Designing a nanobody against a Streptomyces acyl carrier protein

The site on this Streptomyces acyl carrier protein posed a problem of mixed chemistry. A short loop and the helices around it placed acidic side chains and polar backbone groups beside phenylalanines and isoleucines. Covering hydrophobic groups is generally favorable, but taking water away from polar ones is costly unless they find new partners, and a binder here had to manage both in a small space. All structures below were predicted, and the binding outcomes were computed from their interfaces, not measured.

Target sequence: MTNTGAERTVDTVVSVASGICDAELAVDTDLIAFGFDSIEMIQLAGRLSEELGVTCSIEDVFETTSLGELARILEQRIEEIGAR

Starting nanobody: QVQLVESGGGLVQAGGSLRLSCAASGRTDSINNIGWFRQAPGKEREIVGAIAWEAGRTYYADSVRGRVTISRDYAQNTVYLQMNSLKPEDTAVYYCAALLLGRLFSRQVPESYDYWGQGTQVTVSS

Predicted structure:
Amino acid sequence: MTNTGAERTVDTVVSVASGICDAELAVDTDLIAFGFDSIEMIQLAGRLSEELGVTCSIEDVFETTSLGELARILEQRIEEIGAR
Amino acid sequence: QVQLVESGGGLVQAGGSLRLSCAASGRTDSINNIGWFRQAPGKEREIVGAIAWEAGRTYYADSVRGRVTISRDYAQNTVYLQMNSLKPEDTAVYYCAALLLGRLFSRQVPESYDYWGQGTQVTVSS
């Protein structure tokens, strides 16, 4: 099976978040419950913005309840740019 | 609506160990994070370490790295700070603090914490 854009986005979000906290996270991980603070959320937002080429804000990170949800939001933004 | 009580402070010789406790009561289901802070005379309050209430994830300041361990007994609503290889510069009043769910926070910043214990004195003699 080939990876879809959505699958690649999920993989990127999980991988970047895992690297920031030096732990293996999952698609269903809730970063607030896991214990990310604002510094780590800023780092995640900045890294995802750079790697995905779309805006990811600290509010996006804070207001989602899972890495999967965050990935879905960012994938939609990626698709919106491509549909331009 | 959260109360915190530290205990376990005292006088200990350099190289020794000490275990502090932070017992939480009240609306403990609202706690996101418990932080341990310390304040030496004439110095600013500084983070020692923190633990995520639900997940158990820990953070330690560089000044104590390798010498402290934070753990929790979730059933007893108690957090512990185990300090080993104590040095005279570890002498301070130690505080636990609770940071509540539902907002952005900086775990290292005292102003991010909503509730504080009374503090317990740790004195490390040479």

Numbering runs sequentially along each chain, not by an antibody scheme. Target residues are labelled as such, and all others belong to the binder.

The starting design used two of its complementarity-determining regions (CDRs). In CDR2, A55 and R57 lay against target F34, and R57 also formed a hydrogen bond to the backbone of target G35 and a salt bridge with target E40. In CDR3, L104 covered target I58 and F62, while F105 rested on target D37 and hydrogen-bonded through its backbone to target S38. R107 bonded to the backbone of target G35 and paired with target D37 and E40. Each mutant was made from, and compared with, the best design so far, called the incumbent.

1. Incorporating L104I, F105Y and S106N into CDR3 was predicted to boost affinity. I104 kept the contacts with target I58 and F62 and added one with target S38. Y105 retained the interactions of the phenylalanine and gained a hydrogen bond to the backbone of target F36, in keeping with the hydroxyl that tyrosine adds to the ring. N106, like the serine before it, only grazed target D37 and S38, although it now also brushed target I39. Closer packing and the extra bond were both plausible sources of the gain, but their shares could not be separated. All three substitutions were carried forward.

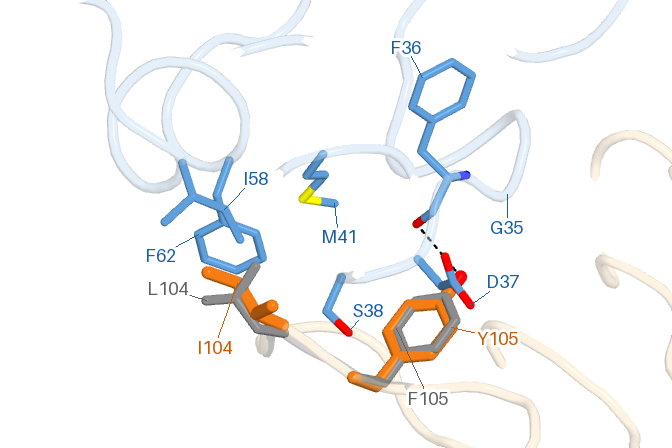
F105Y and L104I beside target F36, D37, S38, I58 and F62, with old side chains in gray, new ones in orange and target residues in blue. Each close-up shows one of several predicted models, with close polar atoms joined by dashes; the discussion ignores those that don't recur across predictions.

2. A55V, when placed in the incumbent, shifted predicted binding unfavorably. The small CDR2 alanine had rested on target F34, whereas the valine mutant could not be placed on the target with confidence. Valine is a reasonable partner for an aromatic ring, so the contacts did not explain the loss in this background. A55 was kept.

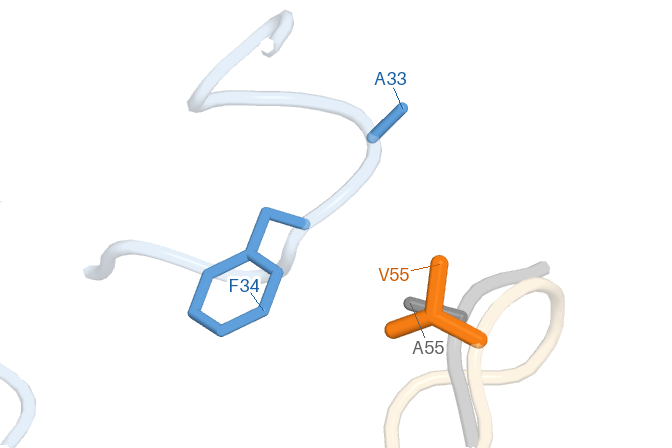
A55V beside target A33 and F34.

3. The R57N, N106L, R107Y mutant fell far below the incumbent in predicted binding. The two arginines had supplied the salt bridges to target D37 and E40, and neither asparagine nor tyrosine carries a charge to replace them. N106L, meanwhile, put a hydrophobic group at the edge of the contact. No reliable complex emerged. Leaving the acids without their partners was a likely cause, though no single substitution could be blamed.

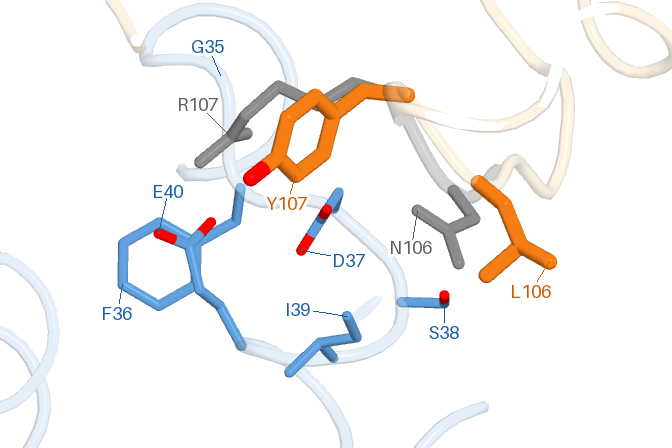
R107Y and N106L, laid onto the incumbent's pose, near target D37, S38, I39 and E40.

4. In the computational screen, R57S, Y105E and R107L together were predicted to weaken binding greatly. Serine was too short to span the distance from target F34 to E40 as R57 had, and leucine could offer neither the charge nor the side-chain hydrogen bonding of R107. Y105E also exchanged the ring lying on target D37 for a carboxylate that would be expected to repel it. The binding geometry became uncertain, and the mutant was discarded.

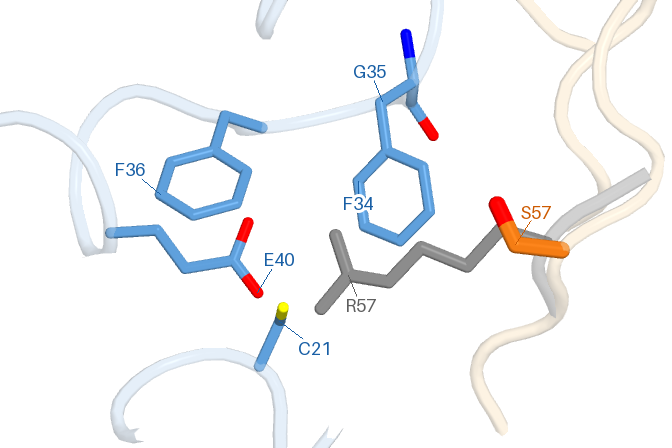
R57S, laid onto the incumbent's pose, near target F34, G35 and E40.

5. With R103Q and R107E in place, the binder was predicted to underperform the incumbent by a wide margin. R103 had made only glancing contact with target F62, whereas R107 had engaged both target D37 and E40. A glutamate at 107 would set like charges against each other, and R103Q removed a further positive charge from CDR3. Repulsion was a reasonable explanation, but the model gave no dependable arrangement in which to check it.

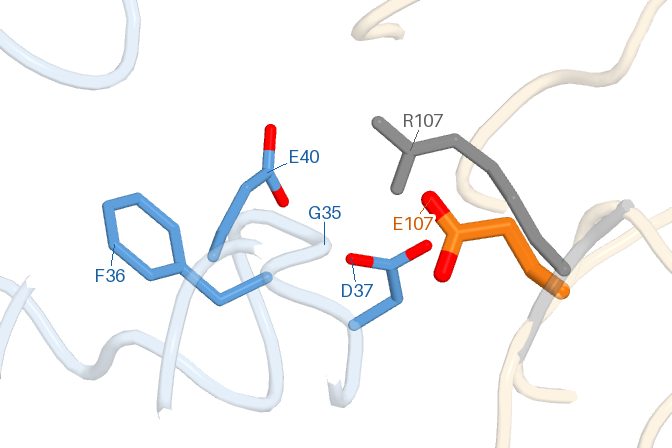
R107E, laid onto the incumbent's pose, near target G35, D37 and E40.

6. Carrying A55N, G102L and N106D, the binder performed far worse than the incumbent in the predictions. A55N placed a polar amide where a methyl group had met target F34. G102L added bulk to a CDR3 glycine that had just skirted target F62, and N106D brought negative charge close to target D37. Any of these could have accounted for the lack of a well-defined complex, even with both salt-bridging arginines still present.

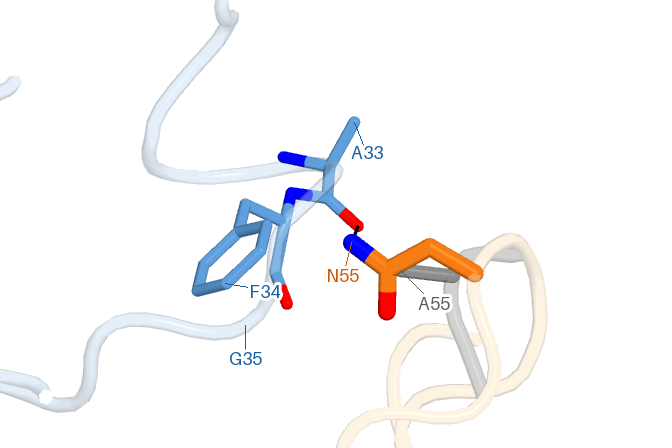
A55N beside target A33, F34 and G35.

7. Incorporating Y105E and R107Y was predicted to reduce affinity sharply. Both original residues had lain against target D37, with Y105 also bonding to the backbone of target F36 and R107 supplying the countercharge. The substitutions turned this part of CDR3 from positive to negative, which probably suited the acidic surface poorly. Keeping R57 was not enough to preserve a credible docking.

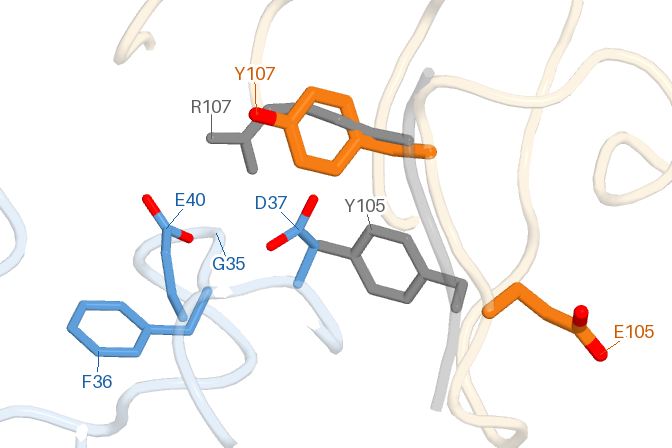
R107Y and Y105E, laid onto the incumbent's pose, near target F36, D37 and E40.

8. Y105F and N106G, when placed in the incumbent, moved predicted binding strongly in the unfavorable direction. Phenylalanine lacked the hydroxyl that presumably bonded to the backbone of target F36, and glycine may have loosened the loop next to R107. The mutant's position on the target was unresolved. Since the starting design had docked with F105, the missing hydroxyl seemed unlikely to be the whole explanation.

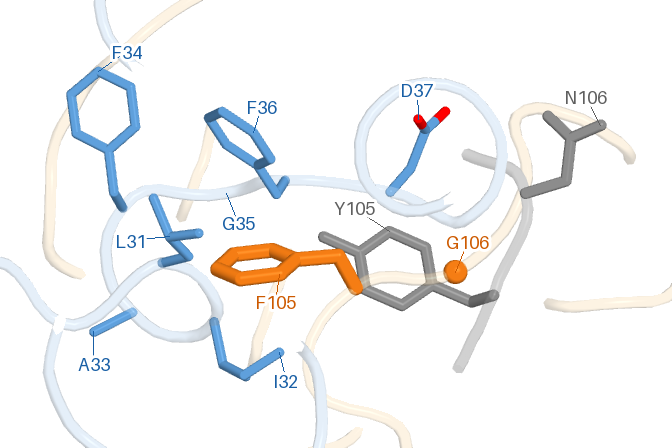
Y105F and N106G, laid onto the incumbent's pose, near target F34, G35, F36 and D37.

9. The E54M, R57G, Y105W mutant was predicted to bind much less well than the incumbent. E54, in CDR2, had scarcely reached target A33. R57G removed the entire side chain that had contacted target F34, G35 and E40, and Y105W put a larger ring, with a differently placed hydrogen-bond donor, against the target loop. No trustworthy structure resulted, so lost contacts could not be distinguished from crowding.

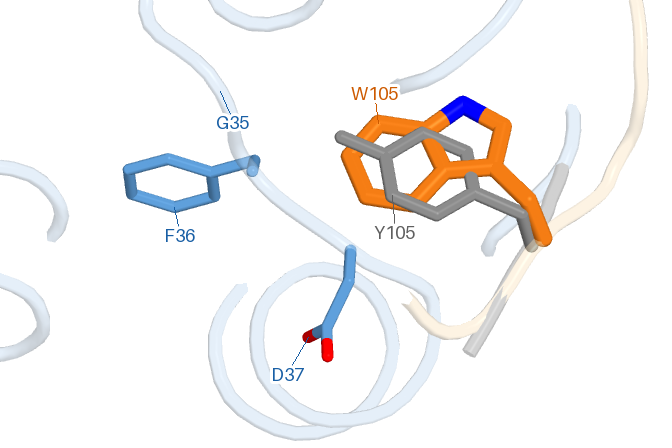
Y105W, laid onto the incumbent's pose, near target G35, F36 and D37.

10. In the screen, R103P alone was predicted to weaken binding severely. The faint contact of R103 with target F62 hardly accounted for so large an effect, or for the loss of a defined binding mode. Proline restricts the backbone and has no amide hydrogen, so it may have distorted the stretch presenting I104 and Y105. The loss of positive charge near an acidic target may also have contributed.

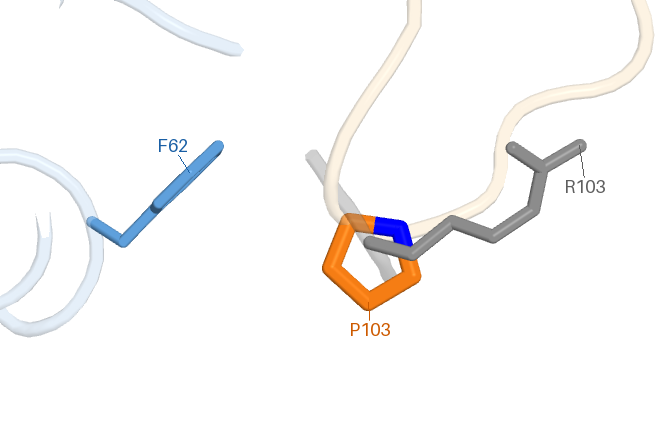
R103P beside target F62.

11. With R107Y as its only substitution, the binder appeared in the models to fall far short of the incumbent. This isolated a change previously seen only in combination, and again no convincing complex formed. Arginine's guanidinium group can donate several hydrogen bonds while balancing nearby carboxylates, as it had with the backbone of target G35 and with target D37 and E40. A neutral phenol evidently could not fill that role. R107Y thus sufficed for a large predicted loss, so mutants 3 and 7 said little about their other substitutions.

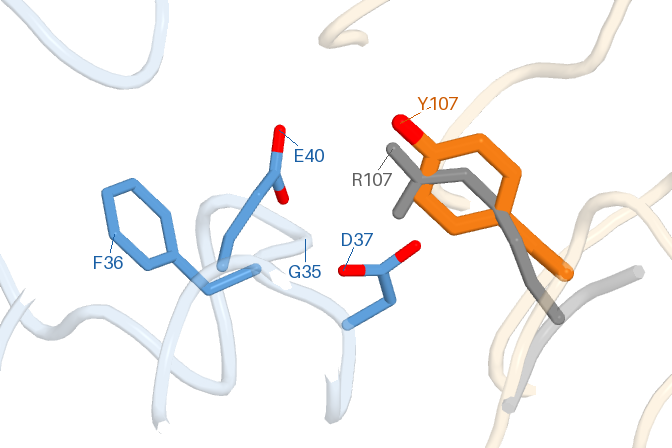
R107Y beside target G35, F36, D37 and E40.

12. With N33M in place, the binder outperformed the incumbent in predicted binding. This CDR1 asparagine had made no consistent contact with the target, and the longer methionine just reached target G35. In addition, Y105 gained a hydrogen bond to the backbone of that glycine. The direct contact was so light that the benefit may have been indirect, with the flexible, nonpolar side chain helping to seat CDR3 against the target loop. The mutant became the incumbent.

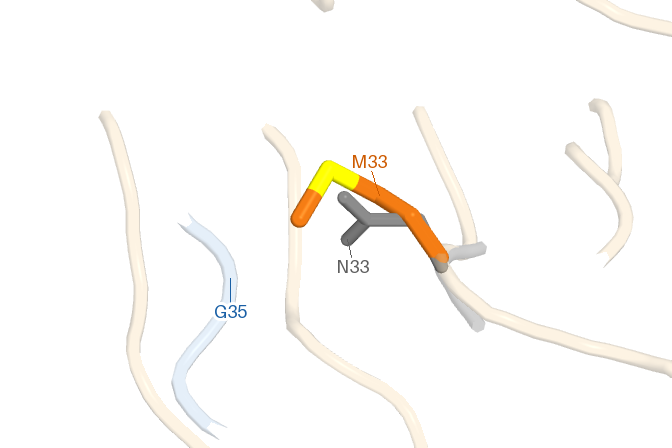
N33M beside target G35.

13. Incorporating R57Y, I104V and R107H was predicted to lower affinity greatly. In the new incumbent, R107 also made a hydrogen bond through its backbone to target D37. Histidine is shorter than arginine and mostly neutral at physiological pH, and tyrosine at 57 could not pair ionically with target E40. Valine also shortened the side chain covering target S38, I58 and F62. The complex was poorly determined, as with every earlier replacement of R107.

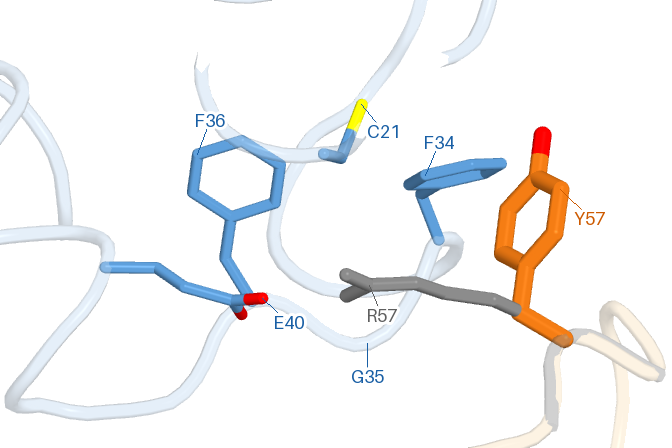
R57Y, laid onto the incumbent's pose, near target F34, G35 and E40.

14. R57Q and R103S, when placed in the incumbent, shifted predicted binding steeply downward. Here the complex could still be examined. Q57 stayed against target F34 but lost both the hydrogen bond to target G35 and the salt bridge to target E40, while S103 grazed target F62 as the arginine had. Y59 picked up a hydrogen bond to the backbone of target F34 and a contact with target G35. These gains apparently did not offset the removal of two arginines, whose separate costs remained unknown.

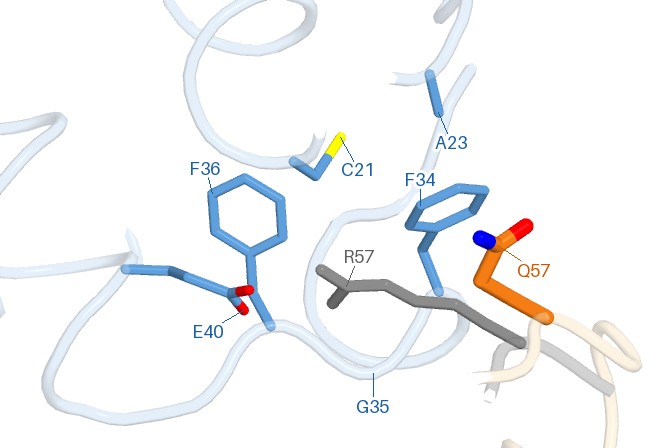
R57Q beside target F34, G35, F36 and E40.

15. The R57H mutant underperformed the incumbent in predicted binding. This CDR2 histidine still lay against target F34, but the bond to the backbone of target G35 and the salt bridge with target E40 were gone. The single substitution suggested that covering the phenylalanine was only part of the arginine's contribution, and that its long reach and charged tip mattered too. The loss was clear, though smaller than with R107Y, and R57 was retained.

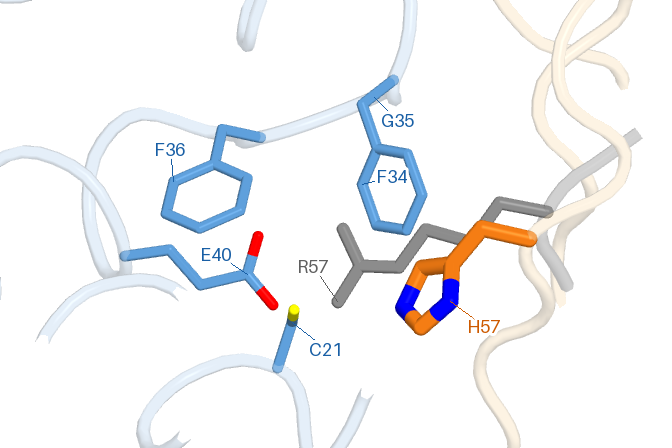
R57H beside target F34, G35 and E40.

16. In the screen, A55V together with L99I was predicted to strengthen binding. V55 kept the contact with target F34 and extended it to target A33, while M33 now settled firmly against target G35. Position 99, in CDR3, made no lasting target contact as either leucine or isoleucine, so any effect there was probably on loop shape. A55V alone had fared worse in mutant 2, which lacked both M33 and I99. Its value therefore seemed to depend on its surroundings, and it could not take sole credit. Both substitutions were carried forward.

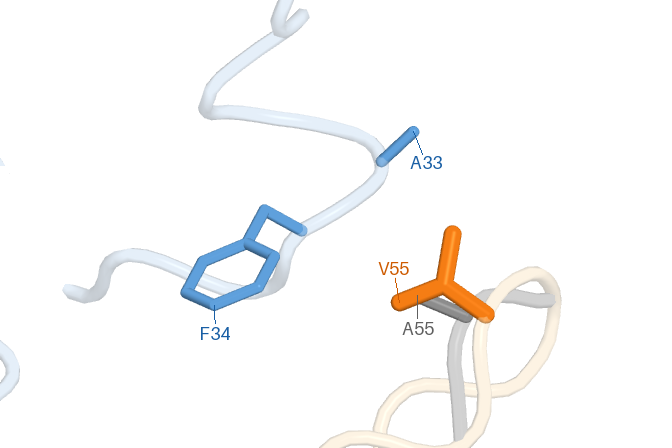
A55V beside target A33 and F34.

17. With G102L and I104V in place, the binder was predicted to trail the incumbent by a long way. V104, one carbon smaller than isoleucine, still met target S38 and F62 but no longer reached target I58. L102 touched target F62 no more substantially than glycine had, so its bulk added no useful packing and may have constrained the loop. The lost contact offered one explanation, though neither substitution was tested alone.

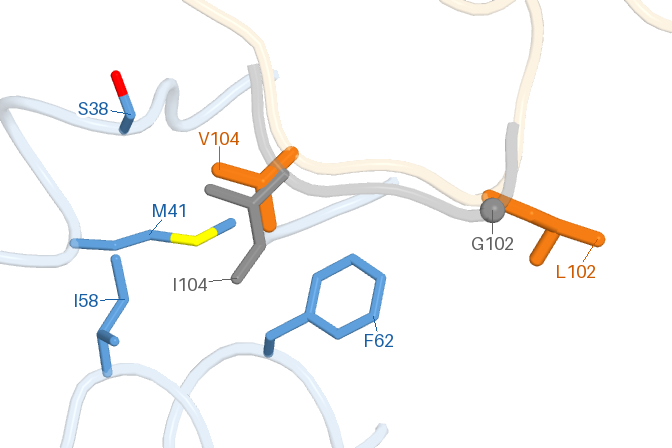
I104V and G102L beside target S38, M41, I58 and F62.

18. Bearing M33F and G102K, the binder performed much worse than the incumbent in the predictions. A rigid ring replaced the adaptable methionine against target G35, and a long, charged side chain replaced the glycine near target F62. The model found no secure placement for this mutant. Every replacement of G102 had accompanied a large loss, which suggested a need for glycine's small size or backbone freedom, but each had come with other changes.

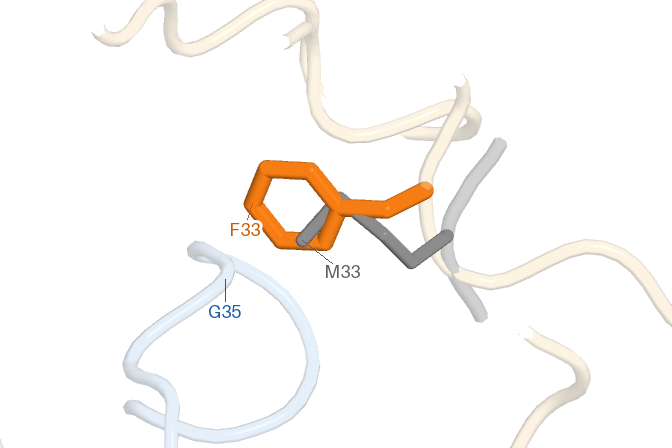
M33F beside target G35.

The best design overall was mutant 16, which carried N33M, A55V, L99I, L104I, F105Y and S106N. It was predicted to bind far better than the starting nanobody, and its interface was modelled with confidence.

Final nanobody: QVQLVESGGGLVQAGGSLRLSCAASGRTDSINMIGWFRQAPGKEREIVGAIAWEVGRTYYADSVRGRVTISRDYAQNTVYLQMNSLKPEDTAVYYCAAILLGRIYNRQVPESYDYWGQGTQVTVSS

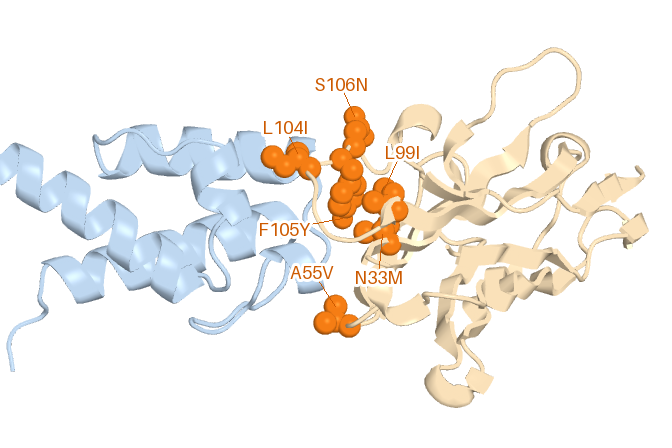
The whole final complex, with the target in pale blue, the binder in pale orange and side chains that differ from the start as orange spheres.

For this target, the predictions favored arginine at both 57 and 107, where it could pair with the acids (target E40 for both, and D37 for R107) and bond to the backbone of target G35. Between them in the sequence, tyrosine at 105 suited the target loop, resting on target D37 and hydrogen-bonding to target G35, F36 and S38. Nonpolar side chains completed the interface: isoleucine at 104, long enough to reach target I58 as well as F62, methionine at 33 against target G35, and valine at 55 over target A33 and F34. That valine was favored only alongside M33 and I99.

The predictions argued most directly against replacing either arginine at 57 or 107 and against proline at 103. On the weaker evidence of combined substitutions, they also disfavored acidic residues at 105 to 107, a shorter side chain at 104, an aromatic ring at 33 and added bulk at 102.